The starting design is a 125-residue nanobody directed at the dihydrolipoyllysine-residue acetyltransferase component of the pyruvate dehydrogenase complex from Bacillota. All structures and outcomes here come from a prediction model, and none is confirmed by experiment.

Target sequence: MPKHGLTMREGTVIKWLKKEGEEVKAGEEVVEIFTGKVNIMITAANEGILKKILVNEGCVAEVGTPIGIIEDIN

Starting design: EVQLLESGGGLVQPGGSLRLSCAASGRTSSIFAIGWFRQAPGKGREFVATIRWNGDNTYYGDSVKGRFTISRDNSKNTAYLQMNSLRAEDTAVYYCAATVAIIPFGMDEDFVDYWGQGTQVTVSS

Structure prediction before any mutation:
């Protein structure tokens, strides 16, 4: 779905390793993305809760757009 | 909740270098990615670069790739943009930007959660 320079690439969400509502720890793997060339594993930078999944497994994640939300614990 | 403060802007000659800093404060634990946009007079905001807050991934706009380097120092809650081989067309106000949502590739200004006030970079002889 590329249209313009900064928005031209996308990837596919392969697997969410956490469920909505699940606690994540710093450095923990959260979601795997396939870019058409390599797999990228997204890890949590800090402790939090996977609050919302916006792009489900098997669906396209467009450049610049969110695929999920981690809310910090507090 | 999160405050971003840019510094390091200024006047530089073509071919020169400049390093911008973006200090984050407040609830910085919520940040997924931090990056930079720029806006030249009379133009829209252009994506420059982004880095994961934990440092795993970087993404660059086509116009700056190979010349600019984004980095971060977790101990100081600060991101940096090293700008080398500067050109007149790099003249702009540079804005620090942060997202809390998981955005795996780049950063779209429509989904930025926090903006800095901007710092002027002028490339002129």
């Amino acid at each position: 779905m590329p249209k313009h320079g900064l928005t031209m690439r996308e990837g596919t969400v392969i697997k969410w390793l956490k469920k909505e509502g699940e606690e994540v720890k710093a450095g923990e793997e959260v979601v795997e993305i396939f870019t058409g060339k390599v797999n990228i594993m997204i890890t949590a930078a800090n402790e939090g809760i996977l609050k919302k999944i916006l792009v489900n497994e098997g669906c396209v994640a467009e450049v610049g757009t969110p695929i999920g939300i981690i809310e910090d614990i507090n | 909740e999160v405050q971003l403060l840019e510094s390091g802007g200024g006047l530089v000659q073509p071919g020169g270098s400049l390093r911008l800093s973006c200090a984050a404060s407040g609830r910085t634990s919520s940040i997924f990615a931090i990056g930079w946009f720029r806006q030249a007079p009379g133009k829209g905001r252009e994506f420059v670069a982004t880095i994961r807050w934990n440092g795993d991934n970087t993404y660059y706009g086509d116009s700056v790739k190979g010349r600019f380097t984004i980095s971060r120092d977790n101990s100081k809650n600060t991101a940096y943009l090293q700008m080398n081989s500067l050109r007149a067309e790099d003249t702009a106000v540079y804005y620090c930007a942060a997202t809390v949502a998981i955005i795996p590739f780049g950063m779209d200004e429509d989904f930025v959660d926090y903006w800095g006030q901007g710092t002027q970079v002028t490339v002129s002889s």

Numbering is sequential along each chain, with no antibody scheme. The binder rests mostly on CDR3, whose Ile102 lies against the target's Trp16 and Ile70 and forms backbone hydrogen bonds with its Ile67 and Gly68. Further along, the binder's Phe105 and Asp108 bond to the backbone of target Gly64. In CDR1, Arg27 forms a salt bridge with target Asp72, and Phe32 meets target Ile42. Each trial modifies the best design so far, called the incumbent.

The first trial changes tyrosine 59 to phenylalanine and phenylalanine 105 to glutamate, and the predicted affinity falls. Tyr59, in CDR2, only grazes the target, whereas Phe105 rests against the target's Ile33, Thr35 and Val63. The variant cannot be placed reliably. A charge on that largely nonpolar patch is a plausible cause, though neither change is tested alone.

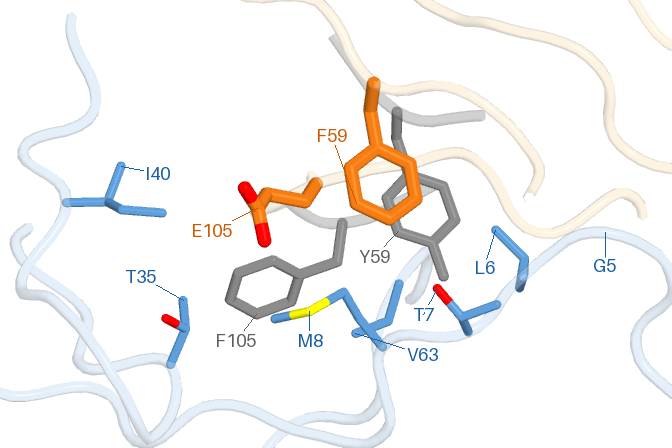
Phenylalanine 105 to glutamate and tyrosine 59 to phenylalanine near target Leu6, Thr35 and Val63, with old side chains gray, new ones orange and target residues blue. Throughout, dashed lines are the polar contacts of just the one model drawn; some don't hold up in repeat predictions, and the text doesn't count them.

With phenylalanine 32 to serine and tyrosine 59 to arginine, the binder is predicted to hold the target more loosely. Again no dependable pose emerges. Serine is probably too small and polar to replace the ring against target Ile42, and arginine puts a charge where tyrosine skimmed target Leu6 and Val63.

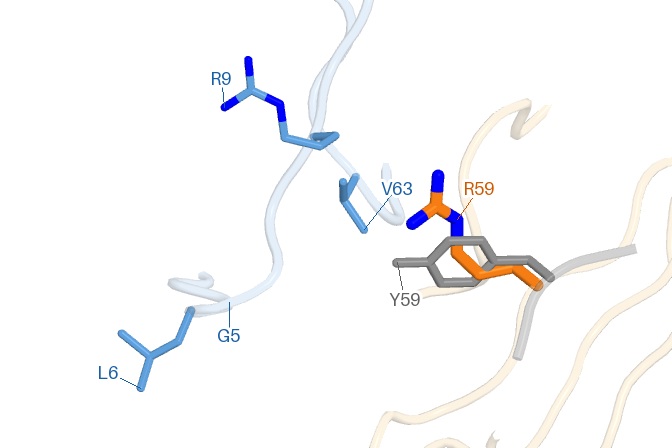
Tyrosine 59 to arginine, near target Leu6, Arg9 and Val63.

For isoleucine 103 to threonine and aspartate 108 to arginine, the model expects binding to rise. The binder's Thr103 keeps only Pro66 from the target's Gly64 to Pro66 stretch. Its Arg108 still touches target Gly64 without the backbone bond, and its Pro104 gains target Ile33. The charge reversal may suit this acidic target, though the contacts alone do not explain the gain. Both changes enter the incumbent.

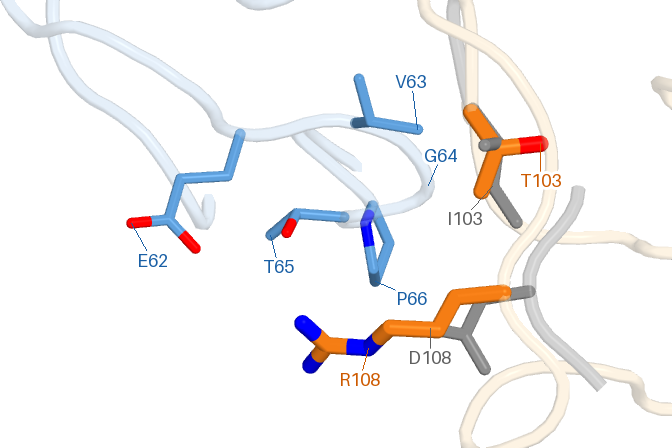
Isoleucine 103 to threonine and aspartate 108 to arginine, beside target Glu62 to Pro66.

With isoleucine 102 to leucine and phenylalanine 105 to glycine, predicted binding holds about steady. Leu102 preserves the backbone bonds and the contacts with target Trp16 and Ile70. Gly105 gives up the ring's contacts and the bond to target Gly64. The pose shifts, and new contacts, including binder Ala101 against target Pro66, may compensate. The incumbent stays.

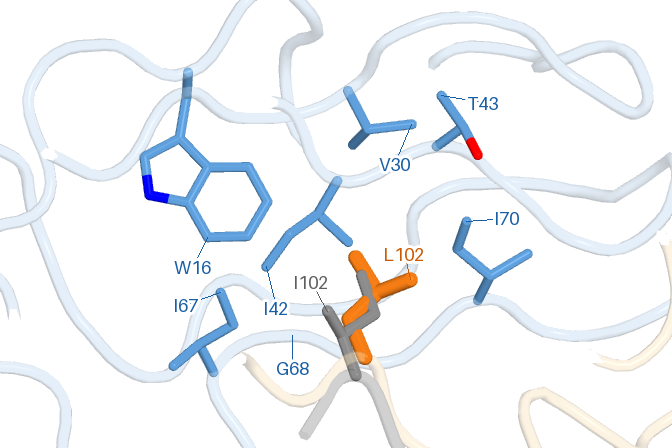
Isoleucine 102 to leucine, among target Trp16, Ile67, Gly68 and Ile70.

Changing asparagine 54 to glycine and proline 104 to histidine likely disfavors complex formation. Gly54, in CDR2, loses most of its contact with target Ala45. His104 reaches the target's Glu10, Ile33 and Val63 and bonds to its Gly64 backbone, but the binder's Phe105 loses Ile33. The neighboring rings may be competing for one surface. Neither change is kept.

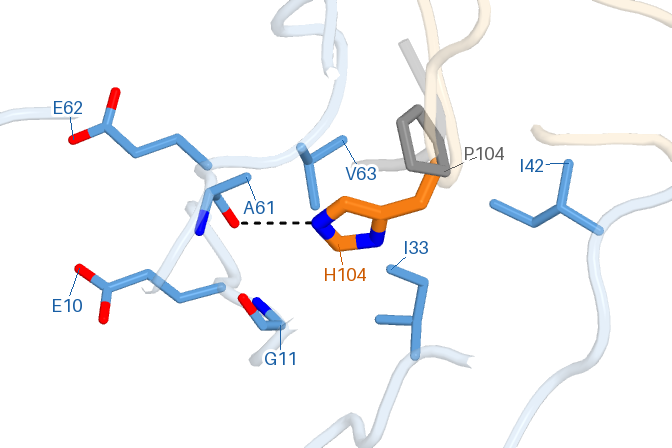
Proline 104 to histidine, near target Glu10, Ile33 and Val63.

After asparagine 54 to glycine and phenylalanine 105 to glycine, predicted binding improves. Gly54 merely brushes target Thr43 and Ala45, while Gly105 sheds the ring's contacts but keeps the backbone bond to target Gly64. The pose shifts, bringing binder Ala101 onto target Pro66 and binder Ile102 onto target Ile42. Removing bulk may let the loops settle better. This pair is carried forward.

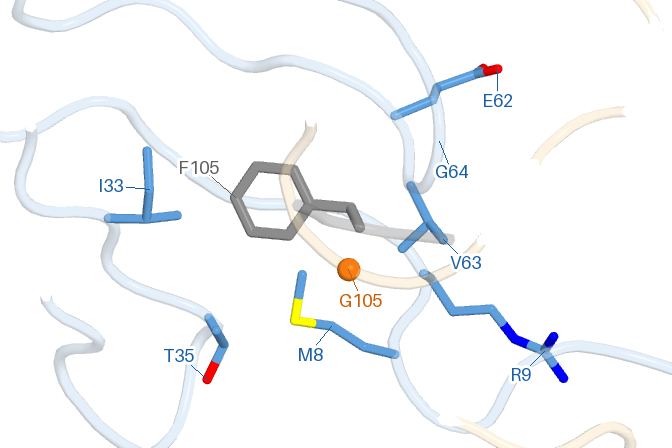
Phenylalanine 105 to glycine, near target Ile33, Thr35, Val63 and Gly64.

With arginine 52 to lysine and glycine 54 to alanine, the predicted affinity stays roughly where it was. In CDR2, Lys52 loses arginine's contact with target Ile42, while Ala54 sits more firmly against target Thr43 and Ala45. The two effects may cancel, and the incumbent stands.

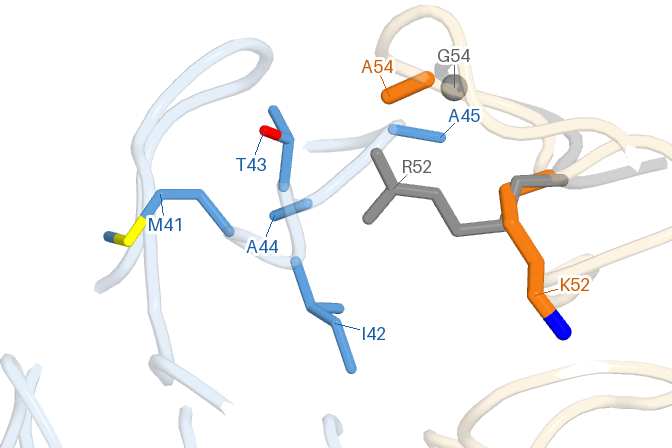
Glycine 54 to alanine and arginine 52 to lysine, along target Met41 to Ala45.

Given glycine 105 to phenylalanine and glycine 106 to serine, the binder is expected to grip far more loosely. The restored ring touches the target's Ile33, Thr35, Ile40 and Val63, and Ser106 meets Val63 too. However, the bond from position 105 to target Gly64 disappears, and binder Arg52, Pro104 and Arg108 each lose contact surface. Added side chains can evidently cost more than they bring, perhaps because this turn needs glycine's flexibility.

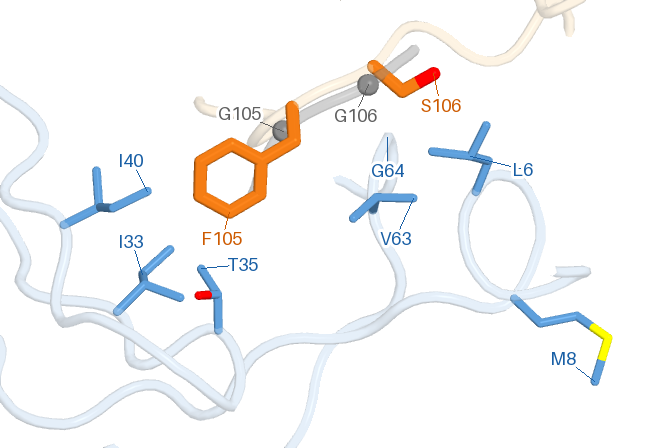
Glycine 105 to phenylalanine and glycine 106 to serine, near target Ile33, Ile40, Val63 and Gly64.

For threonine 103 to valine and glycine 106 to lysine, the model expects binding to fall sharply and offers no trustworthy pose. Valine removes a hydroxyl beside target Gly64 and Thr65, but the starting design tolerated isoleucine there. The likelier culprit is the long, charged lysine, placed where glycine just skirted target Val63 and Gly64.

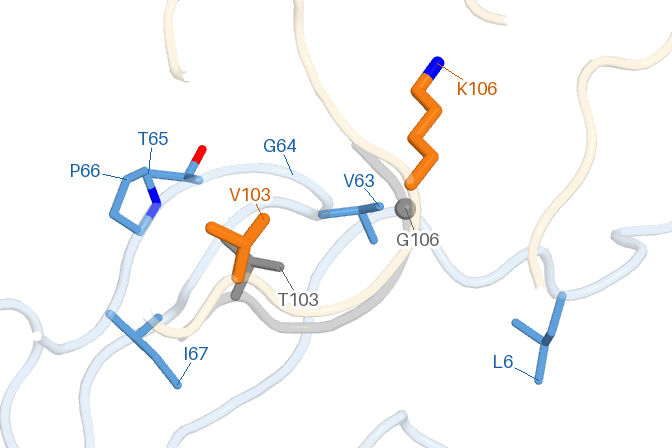
Threonine 103 to valine and glycine 106 to lysine, along target Val63 to Ile67.

With glycine 54 to asparagine and arginine 108 to aspartate, predicted binding weakens greatly, and the pose becomes uncertain. Both changes restore starting residues. In the incumbent, Arg108 forms a salt bridge with target Glu62 and lies along target Val63 and Gly64. Aspartate would turn that attraction into repulsion, though asparagine's added bulk may also contribute.

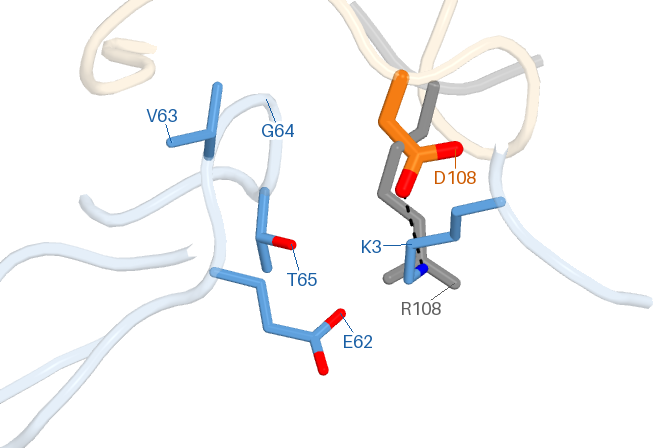
Arginine 108 to aspartate, near target Glu62, Val63 and Gly64.

Changing arginine 52 to lysine and glycine 54 to leucine likely disfavors complex formation strongly. No convincing complex is found. The same lysine was tolerated alongside Ala54, so the comparison points to leucine, which is probably too bulky for the space beside target Thr43 and Ala45.

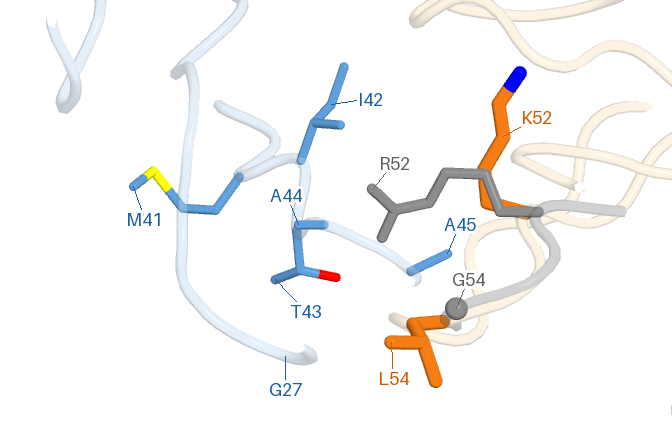
Glycine 54 to leucine and arginine 52 to lysine, near target Ile42, Thr43 and Ala45.

After proline 104 to histidine and phenylalanine 111 to tyrosine, modelled binding improves. Proline touched the target's Ala61 and Ile67. Histidine spreads across its Glu10, Ile33 and Ala61 to Val63, and hydrogen-bonds to the backbone of its Gly11, Ala61 and Gly64. Binder Gly106 also bonds to that Gly64, while Tyr111 keeps phenylalanine's place on target Thr65 and Pro66. Histidine previously had Phe105 as its neighbor, so Gly105 may be giving it room, though tyrosine could share the credit. Both changes join the incumbent.

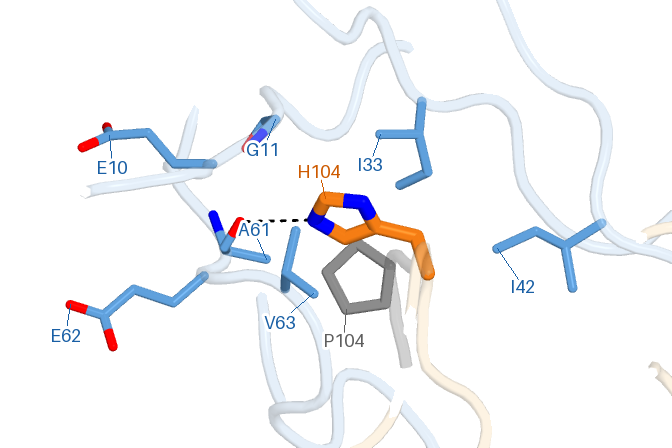
Proline 104 to histidine, among target Glu10, Gly11, Ile33, Ala61 and Val63.

With isoleucine 31 to alanine and threonine 103 to histidine, the predicted affinity falls steeply. Position 31, in CDR1, only skims target Ala45 and Asn46 either way. His103 loses threonine's contact with target Thr65, and the adjacent His104 loses target Ala61 and Glu62. A ring at 103 may push its neighbor out of place.

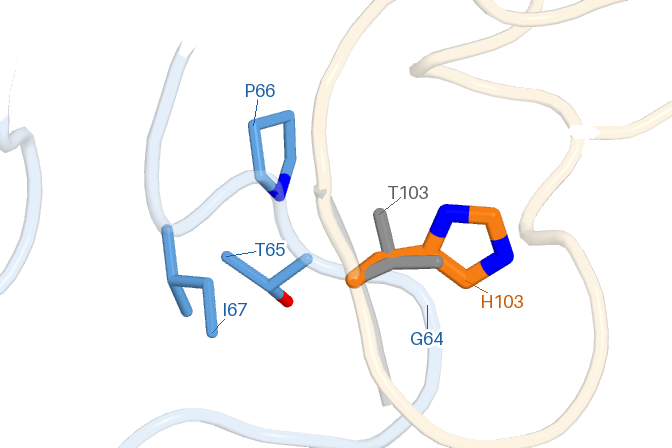
Threonine 103 to histidine, beside target Gly64 to Ile67.

With serine 30 to arginine and threonine 103 to aspartate, the binder is predicted to hold on far more loosely, without a settled pose. Ser30, in CDR1, had only slight contact with target Asp72. Aspartate at 103 would press a negative charge against target Gly64 and Thr65, which may be costly, although the arginine cannot be ruled out.

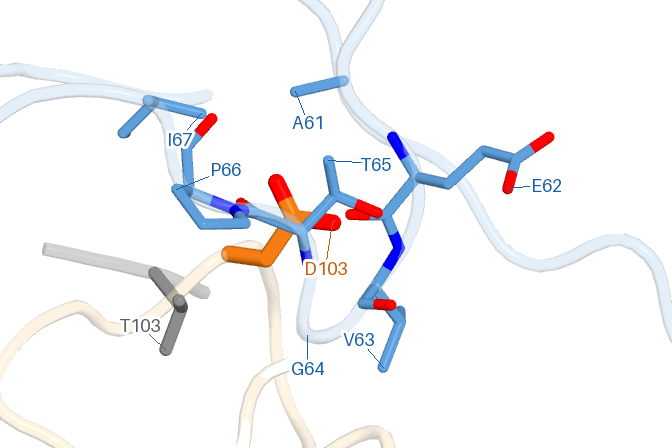
Threonine 103 to aspartate, with the variant laid onto the earlier design's pose, beside target Glu62 to Ile67.

For arginine 52 to asparagine and isoleucine 102 to leucine, the model expects binding to rise. Arg52 has by now no stable target contact, and the shorter asparagine lightly touches target Ile42. Leu102 keeps the backbone bonds and the target's Trp16, Gly68 and Ile70, but no longer nestles against its Ile42 and Ile67. Binder Trp53 gains target Ala45, while binder Gly106 loses its bond to target Gly64. These mixed shifts offer no clear explanation. Both changes are kept.

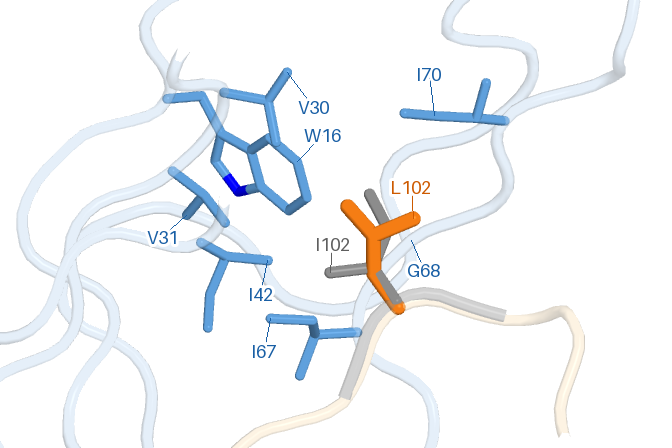
Isoleucine 102 to leucine, among target Trp16, Ile42, Gly68 and Ile70.

With glycine 55 to serine and leucine 102 to proline, predicted binding weakens drastically, and no reliable placement remains. Gly55, in CDR2, only grazed target Thr43. Proline is the stronger suspect, since it lacks the amide hydrogen needed to maintain Leu102's backbone pairing with target Ile67 and Gly68.

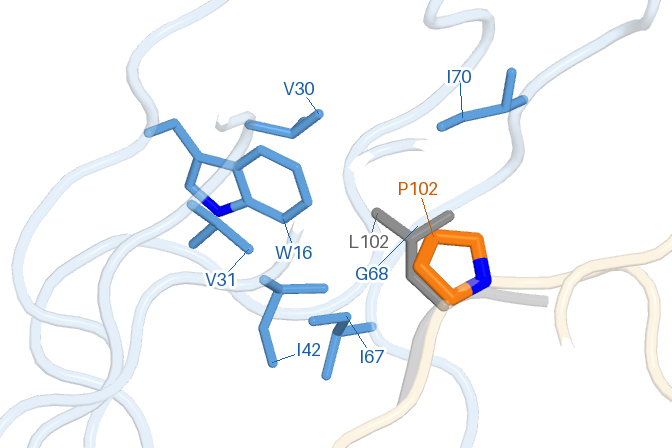
Leucine 102 to proline, among target Trp16, Ile67, Gly68 and Ile70.

The best design overall is therefore the last incumbent, which has a confidently modelled interface and is predicted to bind far better than the start. It carries Asn52, Gly54, Leu102, Thr103, His104, Gly105, Arg108 and Tyr111.

Final design: EVQLLESGGGLVQPGGSLRLSCAASGRTSSIFAIGWFRQAPGKGREFVATINWGGDNTYYGDSVKGRFTISRDNSKNTAYLQMNSLRAEDTAVYYCAATVALTHGGMREDYVDYWGQGTQVTVSS

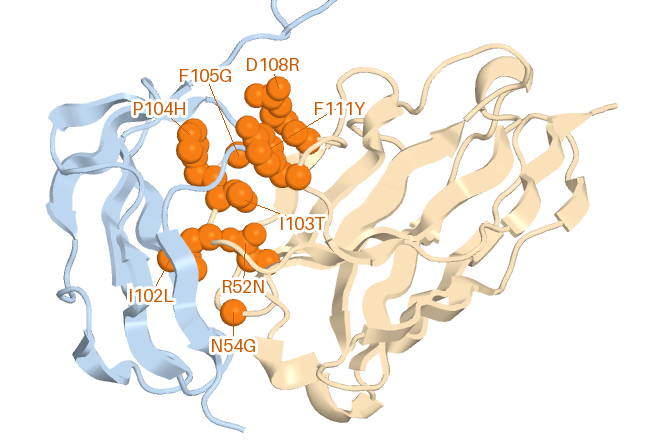
The whole final complex, with the target pale blue, the binder pale orange and side chains that differ from the start as orange spheres.

Against this target, the predictions favor an interface carried by CDR3. Binder position 102 needs a branched hydrophobic side chain against target Trp16 and Ile70, with a backbone free to pair with target Ile67 and Gly68. Threonine suits 103, and histidine at 104 can bond to the target's backbone, apparently best with glycines at 105 and 106. A positive charge at 108 complements target Glu62, and an aromatic ring at 111 covers target Thr65 and Pro66. Around this core, binder Arg27 pairs with target Asp72, Phe32 meets target Ile42, Trp53 meets target Ala45, and framework Asp62 pairs with target Arg9.

Since the changes came in pairs, most warnings are inferences. The predictions argue against bulk at binder positions 54 and 106, rings at both 104 and 105, histidine or aspartate at 103, acidic residues at 105 or 108, and proline at 102. Throughout, they seem to reward close backbone pairing with the target more than added side-chain contact.